The starting design is an antibody Fv modelled against the small ribosomal subunit protein uS11, from candidate-phyla bacteria. Every structure and binding effect described here comes from computation, not measurement.

Target: MPPKAKKTSGSKKVKRNVPEANVYVIASYNNTLMTLTEPNGNVIAQASAGSCGFKGSRKSTPYAATVTAEKLMAKGAAYDVKKVKIFIKGVGTGREQAVRGLQAAGLELDAIFDITPAPHNGCRKKKRRRV

Starting design: VH: DVQLQESGPSLVKPSQTLSLTCSVTGDSNGLSSRSWIRKFPGNRLEYMGYVDYSGYAIYNPSLKSRISITRDTSKNQYYLDLNSVTTEDTATYYCANRSLEYWGQGTLVTVSA VL: DIVLTQSPATLSVTPGNSVSLSCRASQSISSFLHWYQQKSHESPRLLIKYASYLESGIPSRFSGSGSGTDFTLSINSVETEDFGMYFCQQRVQLPYTFGGGTKLEIK

Computed backbone of the complex, before any changes:
């Protein structure tokens, strides 16, 4: 009879309160990968359109991005994330679709950044408008 | 803390446009999305749509021909317009954040001749 | 449309007893179900997100379970402040839909 561990009846407790988190989006031609992290970079959760059961060209639709974002937030629910900064990396038409999908999934956004690496031969970085 | 408050007329005649405003305080970063939801007599809830930070809106397909959701970022206000109303549009109208964690107090709109 | 069917429509309970409320989806929605409470003259309040995660500030006597099509909200030792309407909601696909509600009332 080990009564030292109190079991919370019913719902799962929040493991750690991370009200402001980061979402890293890697957009490729055939897939979108989303990683939820603490501000310090520790990974909380990850999801992709493929891991949500989408196949072929359906992986790059706004609907697939919405489902992927919902899955990511469900996996991160234990951390009670309220607001996110979004960091987008990659090329292809999926970038805009990923942002719209994240919006459709109900994420509260703090900022959106493009972190696509600069060309290898240049000293200058590609400039992006902040939103 | 985010505060949401609906305002607008409490009585609208059939065939007119119902126009409501959601005023938001305690959130000024401009990246917010806002939803409109209504509750009919008899406790039935209906999600109407949302507008995102860029002004792009998504609507419940059943309302798509009659609804417009817009925003004014400088005033931190969000607007619902519902055209060609009938008595079946009588409901309490709520605005909320996109994840439906924070709701306004709601405003009852009655549609009658 | 994804239909959410809540049962029972009305549930009478004596304070101190425990209850369970049911929500069933017309197709699988995985764990993407959320529970709301609405008391008279108040706005809805989020209780449970993603079927089983308790929203910050909600008493621990509330809990949620289920996956796929069958979901349950449980209230352990009902208090007088818990009486009111309870709704489930999905946001998997448009139109986002709510259940018809369960009224929890004093016996």
């Amino acid at each position: 009879m080990p009564p030292k561990a109190k079991k919370t009846s019913g719902s799962k407790k929040v493991k750690r309160n991370v009200p402001e988190a980061n979402v890293y989006v890697i957009a490729s031609y055939n897939n979108t990968l989303m990683t939820l992290t603490e501000p310090n970079g520790n990974v909380i959760a990850q999801a992709s359109a493929g891991s949500c059961g989408f196949k072929g060209s359906r992986k790059s639709t706004p609907y697939a991005a919405t489902v992927t974002a919902e899955k990511l937030m469900a996996k991160g629910a234990a951390y009670d994330v309220k607001k996110v900064k979004i960091f987008i990396k990659g090329v292809g038409t999926g970038r805009e679709q990923a942002v719209r999908g994240l919006q459709a999934a109900g994420l509260e956004l703090d900022a959106i950044f493009d972190i696509t690496p600069a060309p290898h031969n240049g000293c200058r970085k590609k400039k992006r408008r902040r939103v | 803390d985010v505060q949401l408050q609906e305002s607008g007329p409490s009585l609208v005649k059939p065939s007119q446009t119902l126009s409501l405003t959601c005023s938001v305080t305690g959130d000024s970063n401009g990246l917010s999305s806002r939803s409109w939801i209504r509750k009919f007599p008899g406790n039935r809830l209906e999600y109407m749509g949302y507008v995102d930070y860029s002004g792009y809106a998504i609507y419940n397909p059943s309302l798509k021909s009659r609804i417009s959701i817009t925003r004014d970022t400088s005033k931190n206000q969000y607007y619902l317009d519902l055209n060609s109303v009938t008595t079946e549009d009588t409901a309490t109208y709520y605005c909320a954040n996109r994840s439906l964690e924070y709701w306004g107090q709601g405003t009852l709109v009655t549609v009658s001749a | 449309d994804i239909v959410l069917t809540q049962s029972p429509a009305t549930l009478s309970v004596t304070p101190g007893n425990s209850v369970s409320l049911s929500c069933r989806a017309s197709q699988s929605i995985s764990s993407f179900l959320h529970w709301y409470q609405q008391k008279s003259h108040e706005s809805p309040r989020l209780l449970i997100k993603y079927a089983s995660y308790l929203e910050s500030g909600i008493p621990s006597r509330f809990s949620g379970s289920g996956s796929g099509t069958d979901f349950t909200l449980s209230i352990n030792s009902v208090e007088t402040e818990d009486f009111g309407m309870y709704f489930c909601q999905q946001r998997v696909q448009l139109p986002y839909t709510f259940g018809g509600g369960t009224k929890l009332e004093i016996k």

Numbering runs sequentially along each chain. Binder residues are marked VH or VL; all others are the target's. VL lies along the helix bearing Glu70, Ala74 and Ala77, while VH covers the helix bearing Arg100, Gln103 and Ala104 and the loop beyond it. Each mutant is built from and compared with the best design so far, called the reference.

## Mutant 1: VL Y50R

VL Tyr50, in CDR-L2, hydrogen-bonds to Glu70 and rests against Met73, Ala74 and Ala77. True or false: Y50R binds less tightly than the reference?

Prediction: True, far less tightly, and the mutant cannot be placed reliably. Arginine could pair with Glu70, but this largely nonpolar patch probably suits a flat ring better.

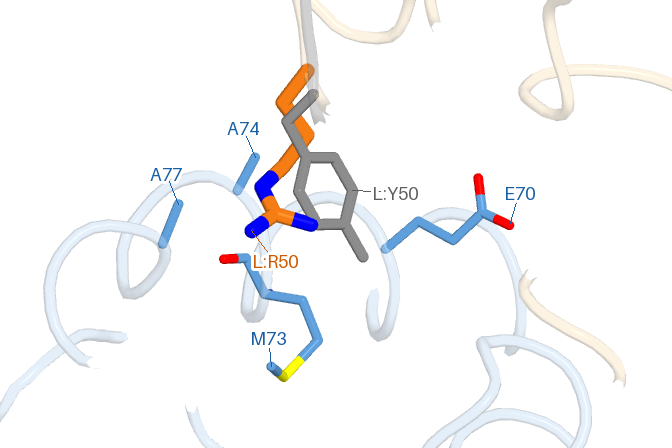
VL Y50R beside Glu70, Met73, Ala74 and Ala77, with the old side chain gray, the new one orange and target residues blue. Only one of the repeated predictions is pictured each time, with dashes for its possible hydrogen bonds; the description keeps to bonds found in a majority of the models.

## Mutant 2: VH L31E and Y56L

VH Leu31, in CDR-H1, touches Leu109 and Ala111, and VH Tyr56, in CDR-H2, lies against Arg100. Is this mutant likely to gain or lose affinity?

Prediction: Likely to lose a great deal. No dependable pose emerges. A charge beside nonpolar residues, the loss of a ring against Arg100, or both may be responsible.

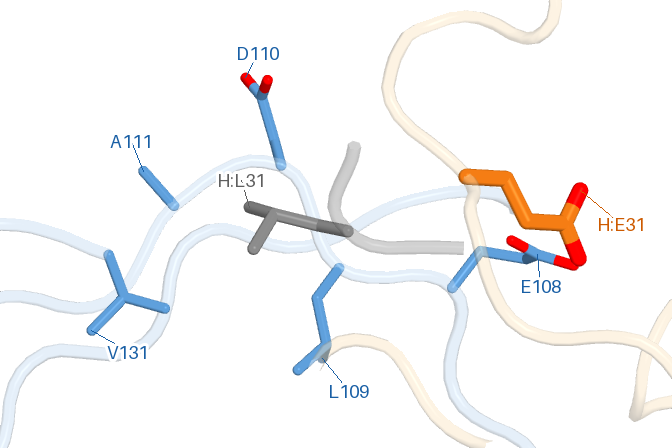
VH L31E, laid onto the reference pose, near Glu108, Leu109, Asp110 and Ala111.

## Mutant 3: VH R98N

VH Arg98, in CDR-H3, hydrogen-bonds to the backbone of Gln103 and Ala104 and presses on Ala104 and Gly106. How does R98N alter recognition?

Prediction: Recognition improves, and this becomes the reference. Asparagine keeps the Gln103 backbone bond, while VL Arg91 gains a salt bridge to Glu70 and VL Gln93 meets Tyr63. The shorter side chain may let CDR-L3 settle closer.

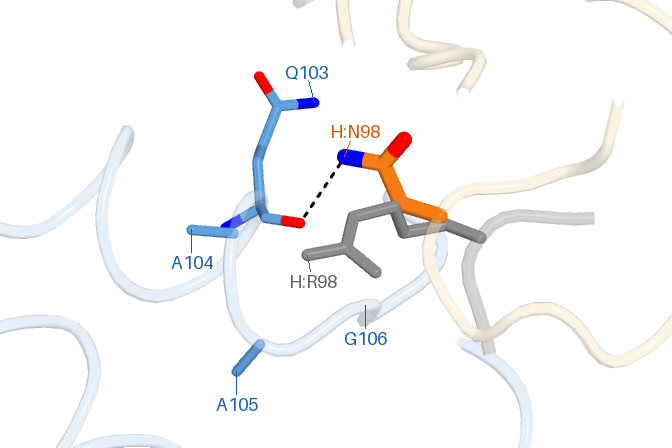
VH R98N beside Gln103, Ala104, Ala105 and Gly106.

## Mutant 4: VH D52Y and VL R91D

VH Asp52 forms a salt bridge with Arg100. VL Arg91 forms one with Glu70 and also bonds to the Ala104 backbone. True or false: replacing both weakens binding?

Prediction: True, severely, leaving no trustworthy pose. Both charge pairs are removed and the new aspartate may repel Glu70, though the two effects cannot be separated.

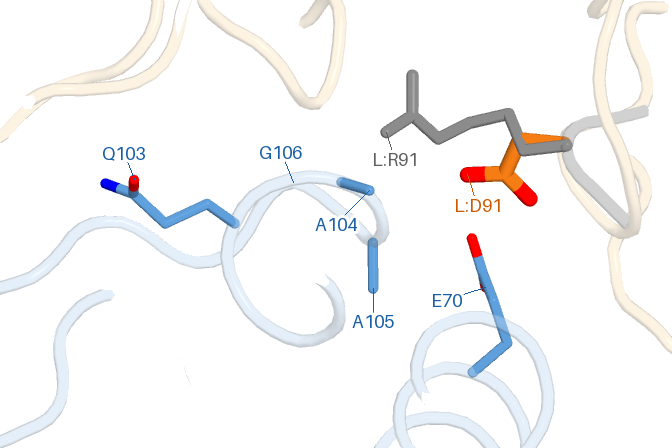
VL R91D, laid onto the reference pose, near Glu70 and Gln103 through Gly106.

## Mutant 5: VH S99D and VL Y50R

VH Ser99 sits against Gly106, and VL Tyr50 contacts Glu70, Met73, Ala74 and Ala77. Should affinity rise or fall?

Prediction: It should fall steeply, and the placement is uncertain. Y50R was very damaging alone, so little can be inferred about S99D.

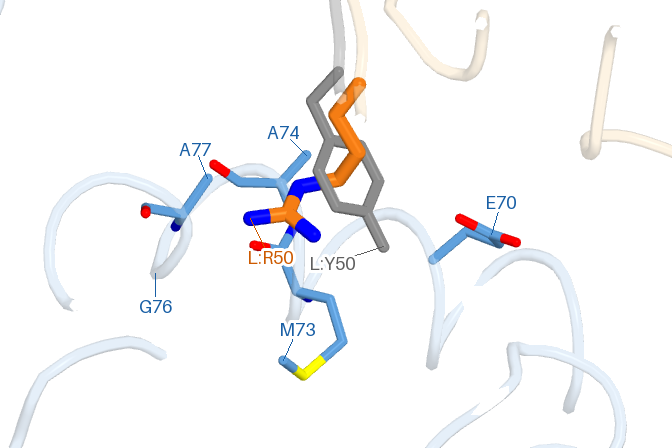
VL Y50R, laid onto the reference pose, near Glu70, Met73, Ala74 and Ala77.

## Mutant 6: VL Y53P

VL Tyr53, in CDR-L2, covers Ala77 and Ala78. What does proline do to recognition?

Prediction: Recognition worsens. Proline reaches only Ala77, so it probably buries less of the helix, and it may also strain the binder's loop.

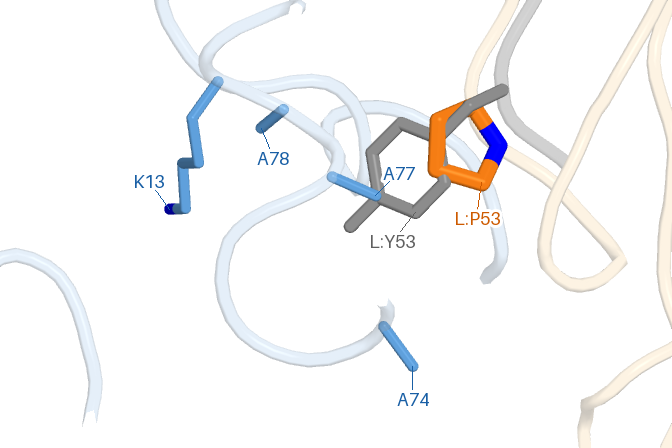
VL Y53P beside Ala74, Ala77 and Ala78.

## Mutant 7: VH N29P and VL S31T

VH Asn29 hydrogen-bonds to the Leu109 backbone, while VL Ser31 has no lasting contact. True or false: this mutant binds less tightly?

Prediction: False; binding is roughly equal, and the reference stays. Proline gives up the bond and threonine just grazes Ala74. The bond may be worth little, or the replacements may offset each other.

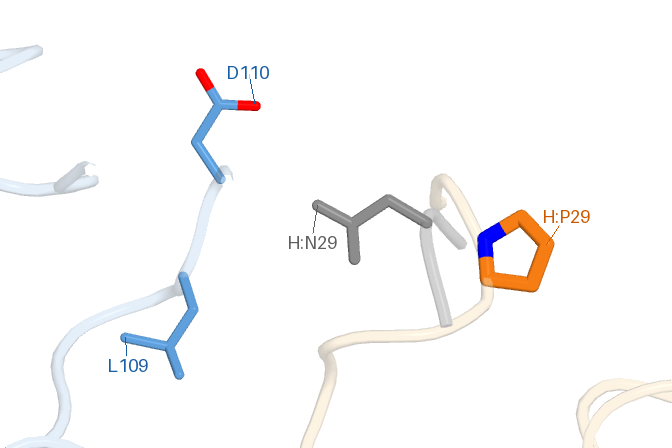
VH N29P beside Leu109 and Asp110.

## Mutant 8: VH D52L and S54V

In CDR-H2, VH Asp52 pairs with Arg100, which VH Ser54 only brushes. Is a gain or a loss of affinity more likely?

Prediction: A large loss, with no reliable pose. Both mutants lacking VH Asp52 fare badly, suggesting that its salt bridge matters, although neither isolates it.

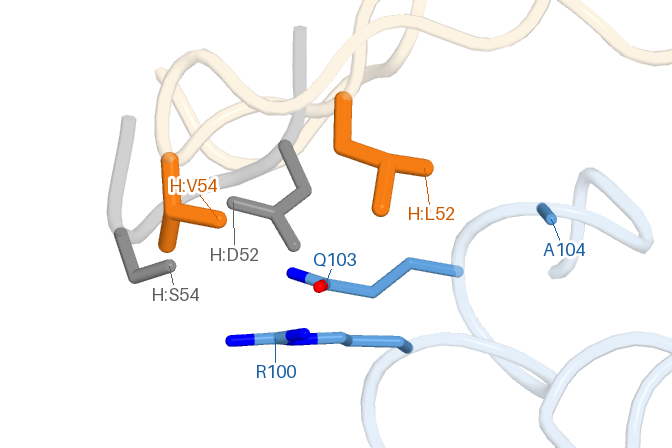
VH D52L and S54V near Arg100, Gln103 and Ala104.

## Mutant 9: VL F32H and Q93M

VL Phe32, in CDR-L1, lies over Glu70, Lys71 and Ala74. VL Gln93 touches and hydrogen-bonds to Tyr63. How does recognition respond?

Prediction: It is essentially unchanged, and neither replacement is kept. Histidine hydrogen-bonds to Glu70 as VL Tyr50 stops doing so, and methionine lets go of Tyr63. Gains and losses may cancel.

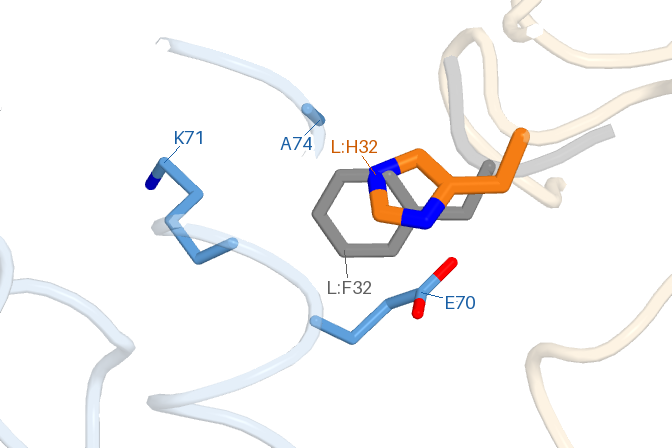
VL F32H beside Glu70, Lys71 and Ala74.

## Mutant 10: VL Y96R

VL Tyr96, in CDR-L3, makes only glancing contact with Thr66 and Ala104. True or false: Y96R loosens binding?

Prediction: False; the mutant binds more tightly and becomes the reference. Arginine forms a salt bridge with Glu70 and a hydrogen bond to the Ala104 backbone. Its long, positive side chain probably helps by engaging both helices.

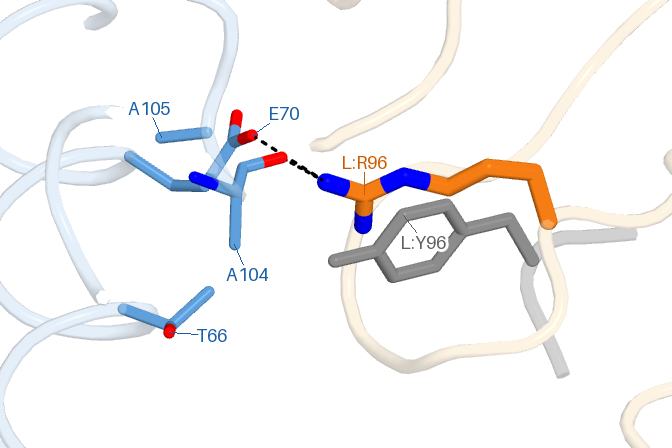
VL Y96R among Thr66, Glu70, Ala104 and Ala105.

## Mutant 11: VH N98Y

VH Asn98 hydrogen-bonds to the Gln103 backbone. Is tyrosine likely to add affinity or cost it?

Prediction: Likely to cost a great deal. The ring meets Thr66 and Ala104, but the backbone bond disappears, as do the bonds from VH Asn97 to Glu108 and VL Tyr50 to Glu70. With arginine also inferior to asparagine, this site appears to disfavor bulk.

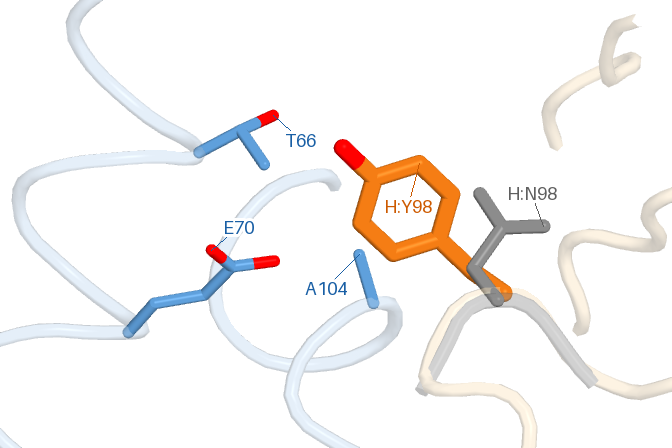
VH N98Y near Thr66, Glu70 and Ala104, with the old binder laid onto the new pose.

## Mutant 12: VH Y53L

VH Tyr53 leans on Val99, Gln103 and Ile112, and its backbone bonds to Gln103. How does leucine affect recognition?

Prediction: Recognition is about the same, and tyrosine stays. Leucine preserves both interactions with Gln103, suggesting that the ring's extra reach adds little.

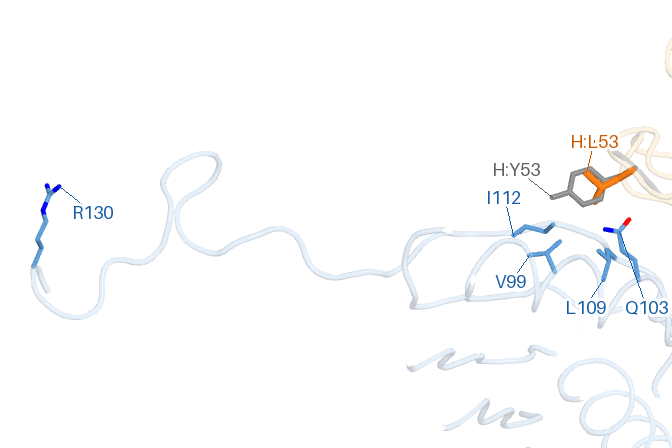
VH Y53L beside Val99, Gln103 and Ile112.

## Mutant 13: VH S32D

VH Ser32, in CDR-H1, lightly touches Gln103 and Glu108. True or false: S32D binds less tightly than the reference?

Prediction: True. Aspartate puts a negative charge near Glu108, which loses its salt bridge to VH Arg34. Repulsion probably outweighs the new contacts, including a bond from VH Ser99 to Glu108.

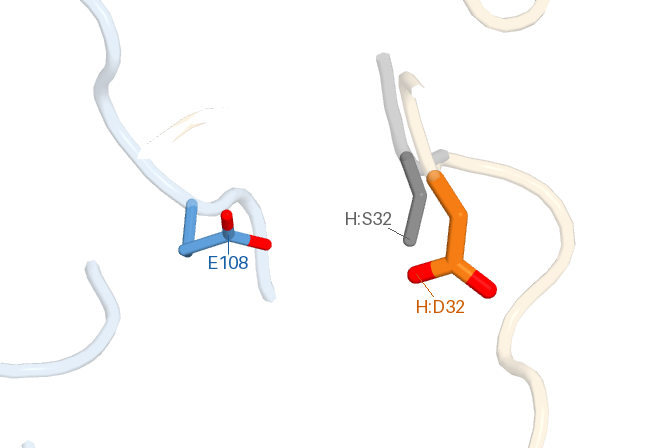
VH S32D beside Glu108.

## Mutant 14: VH S33A and VL F32L

VH Ser33 hydrogen-bonds to Gln103, and VL Phe32 covers Glu70, Lys71 and Ala74. Which way is affinity likely to move?

Prediction: Upward, and both replacements join the reference. Alanine rests against Gln103, leucine retains Glu70 and Lys71, and VH Ser32 gains hydrogen bonds to Glu108 and the Leu109 backbone. Smaller side chains may allow a closer fit, but neither can be credited alone.

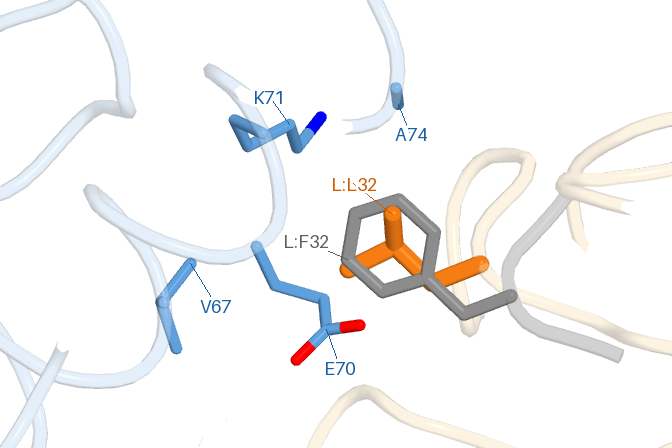
VL F32L beside Val67, Glu70, Lys71 and Ala74.

## Mutant 15: VL R96M

VL Arg96 links Glu70 and the Ala104 backbone. How does methionine change recognition?

Prediction: Recognition worsens. Methionine is long but uncharged and finds no stable contact, which suggests that arginine contributes through charge and hydrogen bonding.

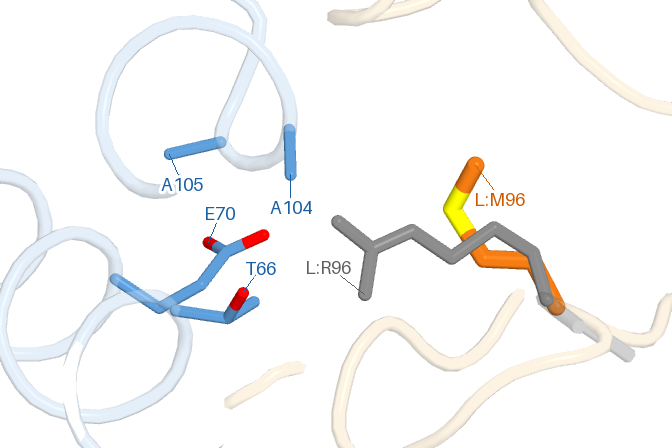
VL R96M among Thr66, Glu70, Ala104 and Ala105.

## Mutant 16: VH S54D and E101I

VH Ser54 skims Arg100, and VH Glu101, in CDR-H3, forms a salt bridge with Lys82. True or false: this pair of replacements weakens binding?

Prediction: True, so the reference stands. Aspartate gains a salt bridge to Arg100, while isoleucine loses Lys82. The new pair may not repay the loss because Arg100 already has a partner in VH Asp52.

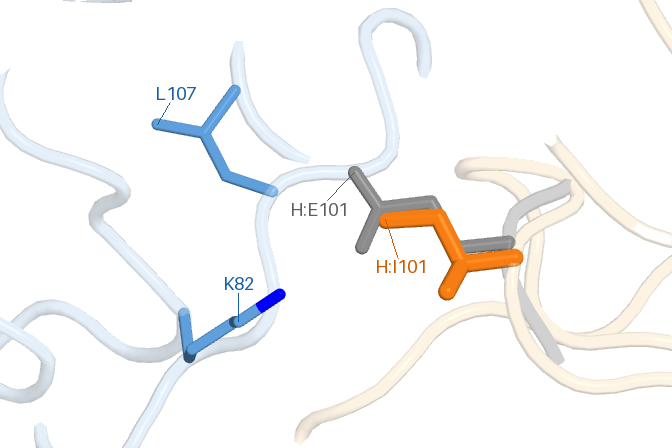
VH E101I near Lys82 and Leu107.

## What the target wants

The best design is mutant 14, carrying VH S33A and R98N with VL F32L and Y96R. It is predicted to bind far better than the start, with a confidently modelled interface.

Final design: VH: DVQLQESGPSLVKPSQTLSLTCSVTGDSNGLSARSWIRKFPGNRLEYMGYVDYSGYAIYNPSLKSRISITRDTSKNQYYLDLNSVTTEDTATYYCANNSLEYWGQGTLVTVSA VL: DIVLTQSPATLSVTPGNSVSLSCRASQSISSLLHWYQQKSHESPRLLIKYASYLESGIPSRFSGSGSGTDFTLSINSVETEDFGMYFCQQRVQLPRTFGGGTKLEIK

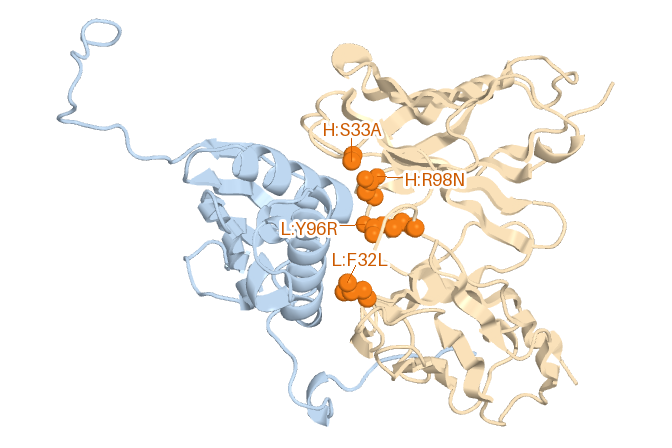
The final complex, with the target pale blue, the binder pale orange and side chains that differ from the start as orange spheres.

The predictions favor complementary charges: VL Arg91 and VL Arg96 at Glu70, VH Asp52 at Arg100, VH Arg34 at Glu108, and VH Glu101 at Lys82. Of these, only VL Arg96 is tested by single replacements. They also favor VL Tyr50 and VL Tyr53 over the alanine-rich helix, a compact hydrogen-bonding residue at VH 98, and probably a nonpolar one at VH 31. Alanine at VH 33 and leucine at VL 32 help as a pair, while VH 29, VH 53 and VL 93 appear more tolerant.

The predictions disfavor bulk at VH 98, an acid beside Glu108, arginine at VL 50, proline at VL 53, and trading salt bridges for nonpolar side chains.